A minibinder against a Taylorella equigenitalis TPM domain

The starting design was a 68-residue minibinder of helices and strands, set against a TPM domain-containing protein from Taylorella equigenitalis.

Starting design: MEEALRELLRLARPLRGAYYVFVLANVDGRLVPSARDFSDPRALERELERLRREPNGNVQFLIHYKFP

Target: MAGDKFINALGVTQLSGIYIKRRYFKDSDIAELEALVKNSETKHKAELVVAIETYPPSGETTSHERALEIFGRLRVWDTPKNSGVLLYINLSVRSIEIIADRGISVPNNLWQSVCAGVSSHFAQKQYLVGLKKGIEEITDYLSEYHQEDVENPEINRFPDKPHIL

Predicted structure:
Amino acid sequence: MAGDKFINALGVTQLSGIYIKRRYFKDSDIAELEALVKNSETKHKAELVVAIETYPPSGETTSHERALEIFGRLRVWDTPKNSGVLLYINLSVRSIEIIADRGISVPNNLWQSVCAGVSSHFAQKQYLVGLKKGIEEITDYLSEYHQEDVENPEINRFPDKPHIL
Amino acid sequence: MEEALRELLRLARPLRGAYYVFVLANVDGRLVPSARDFSDPRALERELERLRREPNGNVQFLIHYKFP
Repeated sequence: MAGDKFINALGVTQLSGIYIKRRYFKDSDIAELEALVKNSETKHKAELVVAIETYPPSGETTSHERALEIFGRLRVWDTPKNSGVLLYINLSVRSIEIIADRGISVPNNLWQSVCAGVSSHFAQKQYLVGLKKGIEEITDYLSEYHQEDVENPEINRFPDKPHIL
Repeated sequence: MEEALRELLRLARPLRGAYYVFVLANVDGRLVPSARDFSDPRALERELERLRREPNGNVQFLIHYKFP
């Protein structure tokens, strides 16, 4: 197996993701994340989708391949101005991915900063704190670069809650 | 759109870079997928600048993410 490919032997990676979810994410934590995403949608014209997965991708699927698959399946691409953003987290392998569609004008180094910050919190086992900070930073950047048109607010086309796969 | 996304997944599978750009280009009404990876953020930015200069109908979306 090459690089940081997902390992299925003895289910060690699968157990790690399940353990992290059970230990660090209660129902109230999910509700809190949902509230953050819903509040985010009131501050910008972009469409933010948060997806959290607890199992490793099957076979030799990489995290970037899985993130792209989720981007497609959740129809994050399906926005009038190509303004979809996906934050994808896989707890089993501790991966953090951000996919931004063509219409998003947030500078790329800011996305890298968000991912680095979330990754730093994950390394300290601060999973909920890292996620909340990441969502808040994404929201701040989206509000700066994709301000709401206060005269003609658009209807949110995506669910407000995080998707647990 | 579904077939084009499936092809993007096939193109993305061997890539192992730090950054990725996935493109669905409109060529005579057909979506033509392509995928590139980068390790150098300057190379990524040059590619994004090139893509941003394309007419809107030639590039469907632009994707970048960080792989831990």

The binder's first helix lay along the target helix bearing His64, Glu65, Leu68 and Glu69, while its third strand met the target's Ile98 backbone to backbone. Further hydrogen bonds reached the target's Arg102, Asn108 and Gln112. All structures and shifts in binding were computed from predicted interfaces, not measured. Each step made one change to the incumbent, the best design so far.

1. Introduced into the binder, isoleucine 63 to serine gave a predicted affinity that was severely compromised. Ile63, in the third strand, had only grazed the target's Ile99 and Ala100, and the variant could not be placed reliably. Such light contacts did not explain the loss; perhaps isoleucine supported the strand itself.

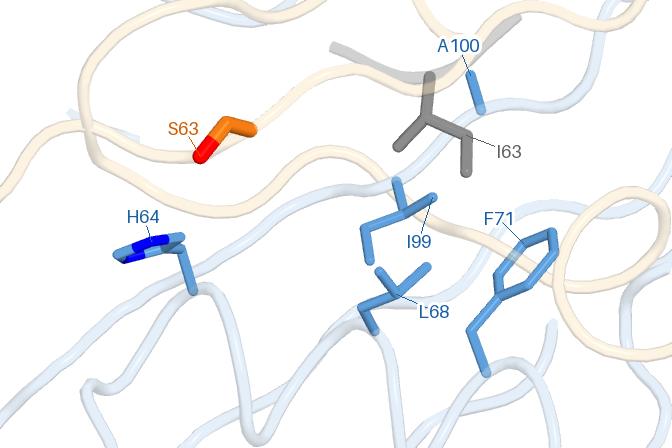
Isoleucine 63 to serine, with the old side chain gray, the new one orange, and target residues including Ile99 and Ala100 blue. Throughout, dashed lines are the polar contacts of just the one model drawn; only those that persist from model to model count as bonds in the text.

2. The tyrosine 20 to glutamine variant, versus the incumbent, was predicted to bind far more weakly. Tyr20, in the first strand, had rested against the target's His64. With glutamine no dependable pose emerged, suggesting that a polar amide was a poor substitute for the ring's packing surface.

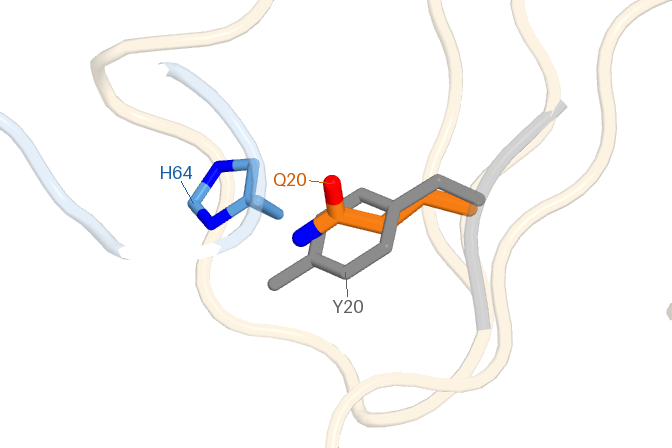
Tyrosine 20 to glutamine, overlaid on the earlier pose beside target His64.

3. Where phenylalanine 67 was changed to histidine, the modelled affinity slipped. Phe67, at the end of the third strand, had just brushed the target's Glu97, and the variant's placement was uncertain. Hydrophobicity may have mattered, though that faint contact could not establish it.

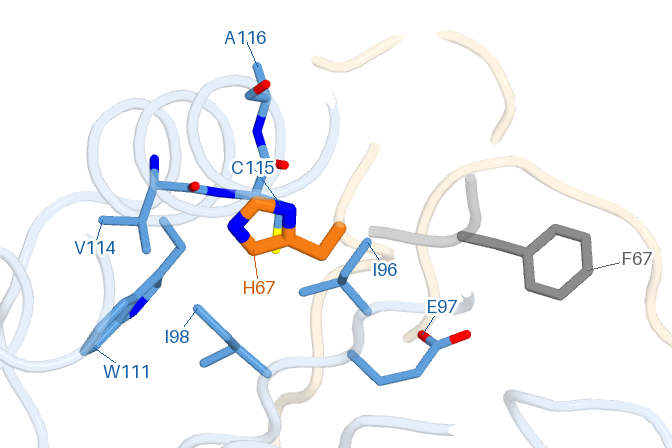
Phenylalanine 67 to histidine, overlaid on the earlier pose near target Ile96, Glu97 and Ile98.

4. Against the incumbent, the binder's histidine 64 to tyrosine variant lost heavily on predicted affinity. This third-strand histidine had made only glancing contact with the target's Ile98 and Ile99. The larger ring may have been hard to accommodate, but without a trustworthy pose the cause remained open.

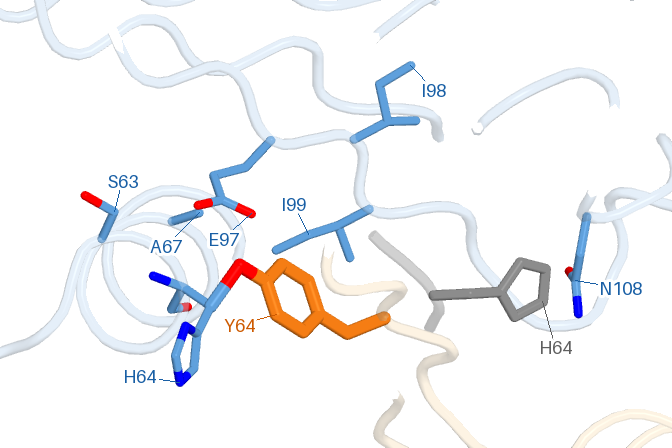
Binder histidine 64 to tyrosine, near target Glu97, Ile98 and Ile99.

5. Introducing glutamate 45 to lysine left the computed affinity badly compromised. From the second helix, Glu45 had hydrogen-bonded to the target's Asn108; the variant found no convincing placement. Lysine reversed the charge and replaced a hydrogen-bond acceptor with a donor, either of which could have hurt.

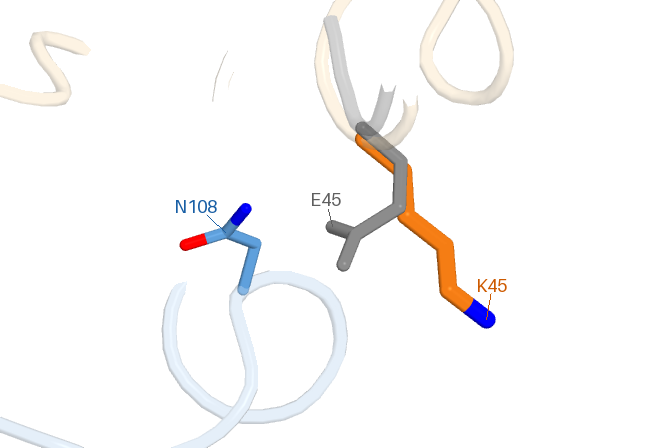
Glutamate 45 to lysine, overlaid on the earlier pose beside target Asn108.

6. So, tyrosine 65 to phenylalanine versus the incumbent: the variant was expected to bind much more weakly. Tyr65, in the third strand, had leaned on the target's Ile98 and paired with its backbone. The variant had no reliable pose, although it lacked only a hydroxyl that neither contact obviously required.

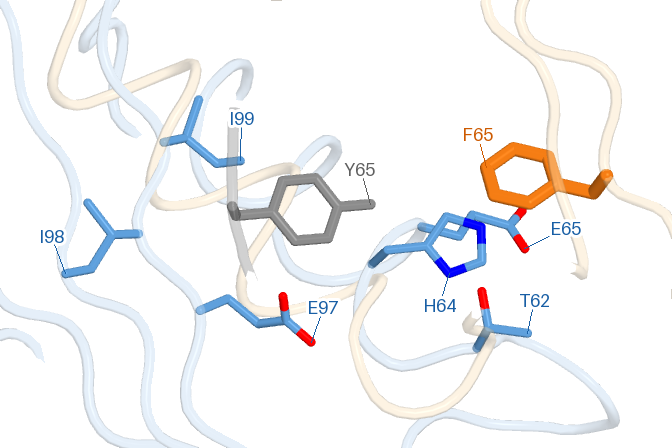
Tyrosine 65 to phenylalanine, overlaid on the earlier pose near target Glu97, Ile98 and Ile99.

7. Where leucine 48 was changed to glutamine, predicted affinity climbed sharply. Leu48, in the second helix, had scarcely reached the target's Asn108, whereas glutamine hydrogen-bonded to it, plausibly because two amides make complementary partners. The binder shifted, giving up the bonds from Glu45 to target Asn108 and from the Glu54 backbone to target Arg102. This variant replaced the starting design as incumbent.

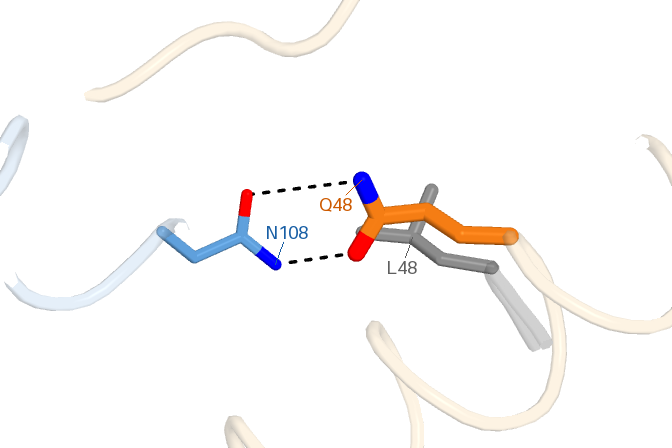
Leucine 48 to glutamine, beside target Asn108.

8. Against the incumbent, tyrosine 20 to methionine won on modelled affinity and was carried forward. Methionine still lay against the target's His64, but the pose moved. The binder's Phe61 left target Arg102 to pair backbones with Ala100, its Val59 now paired with the Arg102 backbone, and its Gln60 met target Phe71. A flexible, nonpolar side chain may have let the strands realign.

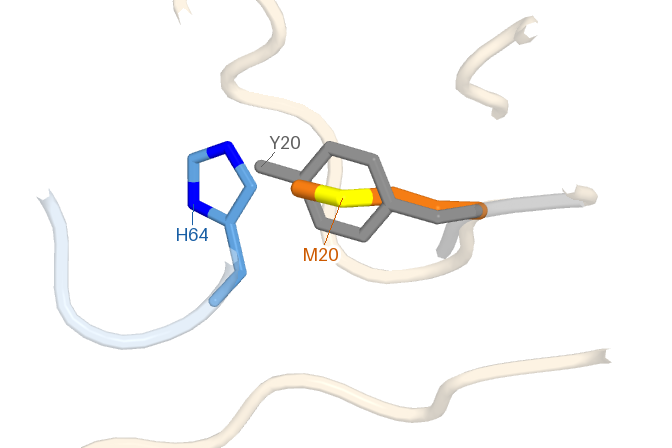
Tyrosine 20 to methionine, beside target His64.

9. Introduced into a binder loop, arginine 16 to proline greatly compromised the predicted affinity. Arginine had skimmed the target's Thr62 and His64; proline made no lasting contact. The binder shifted, losing Leu8's packing against target Leu68 and the backbone bonds from Ala12 to target His64 and Gly57 to target Arg102. Proline's rigid ring probably distorted the loop.

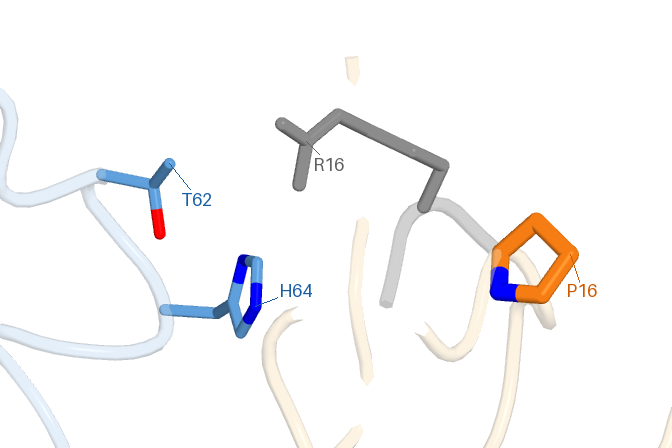
Arginine 16 to proline, near target Thr62 and His64.

10. The glycine 57 to glutamine variant was predicted to bind tighter than the incumbent, and succeeded it. Both loop residues bonded to the target's Arg102 through their backbone, but that arginine now also gained a backbone bond from binder Leu51 and packing from Phe61. Replacing flexible glycine may have steadied the loop.

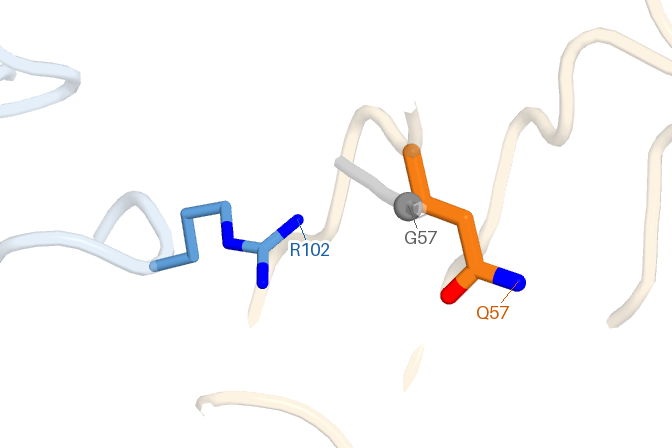
Glycine 57 to glutamine, beside target Arg102.

11. Where methionine 20 was changed to asparagine, computed affinity fell steeply. Asparagine kept contact with the target's His64 and even added a hydrogen bond. Yet the pose shifted, the binder's Ala12 and Leu15 lost their backbone bonds to that histidine, and Leu8 left target Leu68. As with glutamine, an amide seemed ill suited to this packing position.

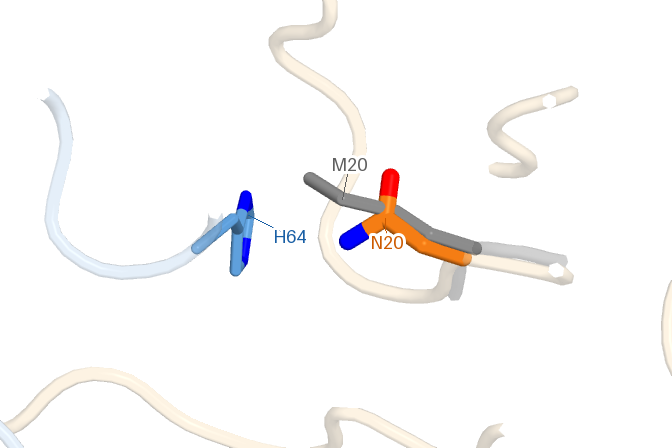
Methionine 20 to asparagine, beside target His64.

12. Against the incumbent, leucine 9 to phenylalanine lost by a wide margin on predicted affinity. In the first helix, Leu9 had nestled against the target's Glu65, Leu68 and Glu69; phenylalanine kept only the last two. A bulky, flat ring apparently fitted poorly between the helices.

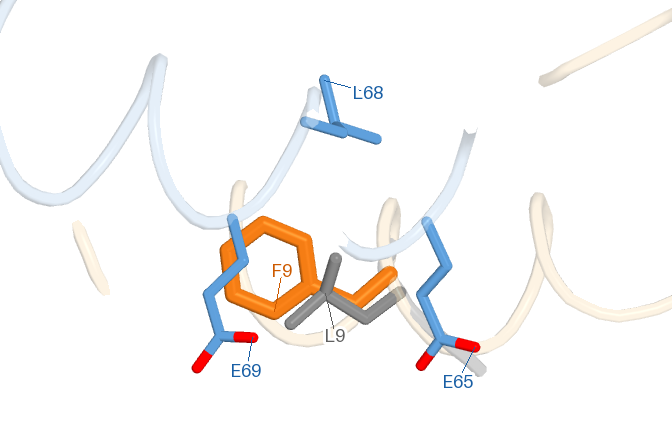
Leucine 9 to phenylalanine, with target Glu65, Leu68 and Glu69.

13. Introduced into the third strand, glutamine 60 to tryptophan improved the modelled affinity and was kept. Glutamine had touched the target's Phe71 and Ile99 and hydrogen-bonded to Asp101. Tryptophan gave up that bond but lay against target Leu68, Phe71, Trp77 and Asp101, while binder Leu5 reached target Gly72. The broad indole probably covered this largely hydrophobic patch better.

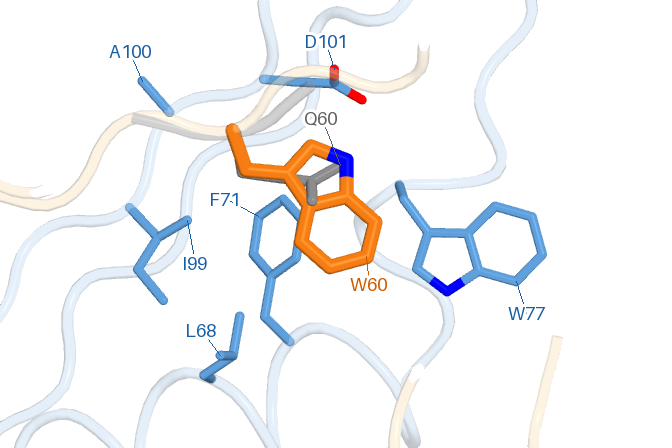
Glutamine 60 to tryptophan, among target Leu68, Phe71, Trp77 and Asp101.

14. So, glutamine 57 to serine versus the incumbent: they were predicted to bind about the same, and glutamine stayed. The backbone bond to the target's Arg102 survived, suggesting that the earlier gain in this loop owed more to replacing glycine than to glutamine's particular side chain.

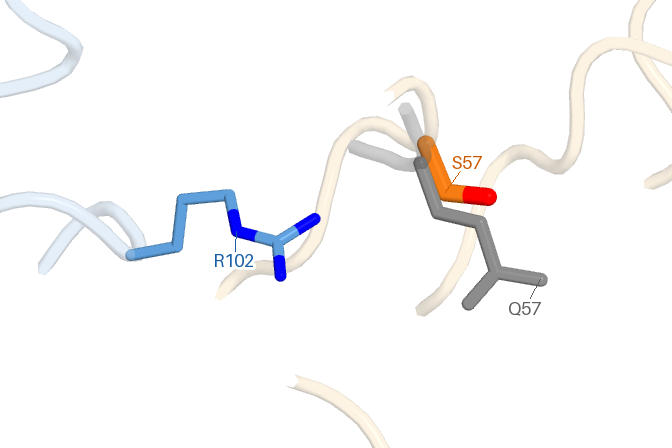
Glutamine 57 to serine, beside target Arg102.

15. Where leucine 9 was changed to valine, expected affinity was essentially preserved. Unlike phenylalanine, valine maintained the contacts with the target's Glu65, Leu68 and Glu69, so a smaller aliphatic side chain seemed sufficient. The incumbent kept its leucine.

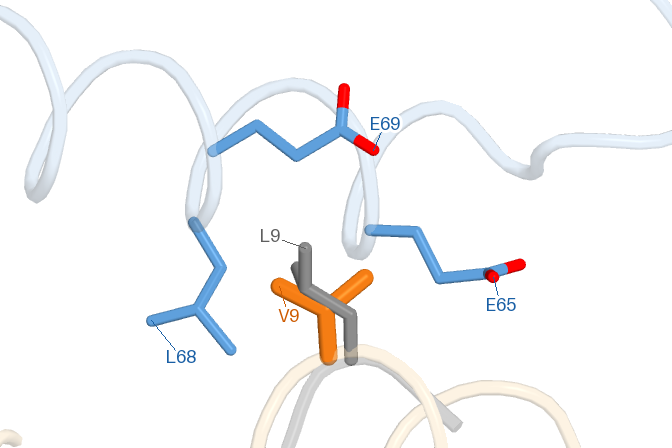
Leucine 9 to valine, with target Glu65, Leu68 and Glu69.

16. Against the current incumbent, the binder's histidine 64 to tyrosine variant again lost heavily on predicted affinity. Histidine by now touched and hydrogen-bonded to the target's Glu97. Tyrosine did likewise and also reached target His64 and Ile99, but the pose shifted, and binder Leu51, Glu54 and Gln57 lost their backbone bonds to target Arg102. Extra local contact apparently came at the expense of that network.

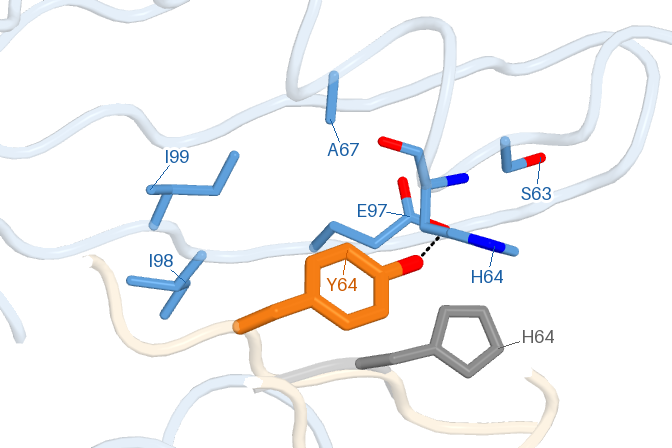
Binder histidine 64 to tyrosine, with the old binder overlaid on the new pose near target His64, Glu97 and Ile99.

17. Introduced into the third strand, lysine 66 to leucine left the computed affinity roughly conserved. A hydrogen bond to the backbone of the target's Val93 gave way to packing against Ser95, seemingly an even trade. Lysine was retained.

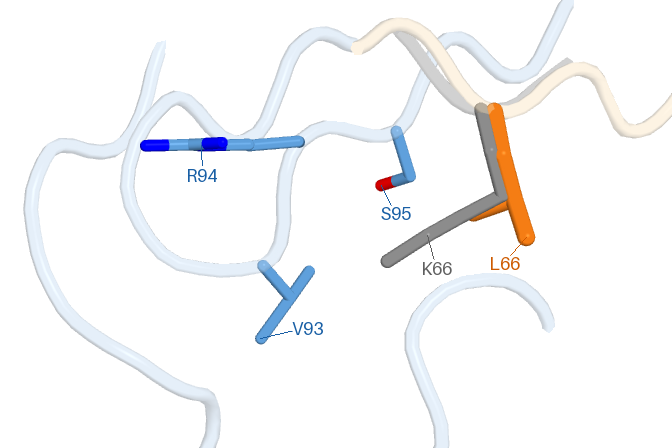
Lysine 66 to leucine, near target Val93, Arg94 and Ser95.

The best design overall combined leucine 48 to glutamine, tyrosine 20 to methionine, glycine 57 to glutamine and glutamine 60 to tryptophan. It ranked far above the start in predicted binding, with a confidently modelled interface.

Final design: MEEALRELLRLARPLRGAYMVFVLANVDGRLVPSARDFSDPRALEREQERLRREPNQNVWFLIHYKFP

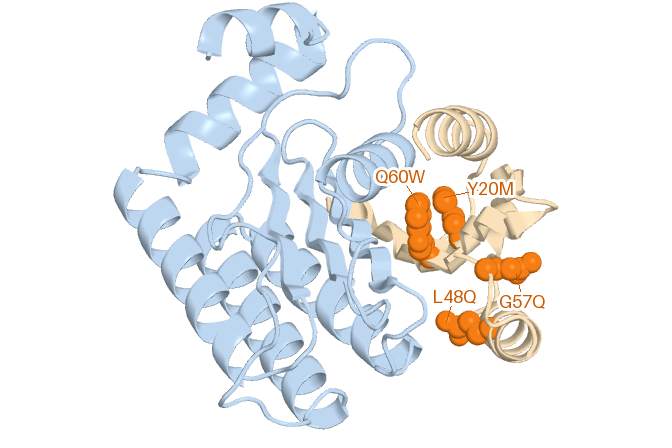
The final complex, with the target pale blue, the binder pale orange and the side chains that differ from the start as orange spheres.

What did this target want from a binder? The predictions favored a third strand paired with the target's backbone from Arg102 to Arg94, through binder Val59, Phe61, Ile63, Tyr65 and Phe67. The last three also rested on the target helix bearing Trp111, Cys115 and Phe122. A large aromatic at binder position 60 suited the patch around target Phe71 and Trp77.

Elsewhere on the binder, they favored methionine at 20 against target His64, leucine or valine at 9 against target Leu68, and glutamine at 48 facing target Asn108. Glutamine or serine outranked glycine at 57, beside target Arg102, while 66 accepted lysine or leucine.

They disfavored amides at 20, proline at 16, phenylalanine at 9 and tyrosine at 64, along with lysine at 45, serine at 63, phenylalanine at 65 and histidine at 67, those four tested only in the starting design. Finally, they favored keeping the binder's backbone hydrogen bonds to target His64 and Arg102: variants that broke either cluster fared much worse, even when the changed residue gained contacts of its own.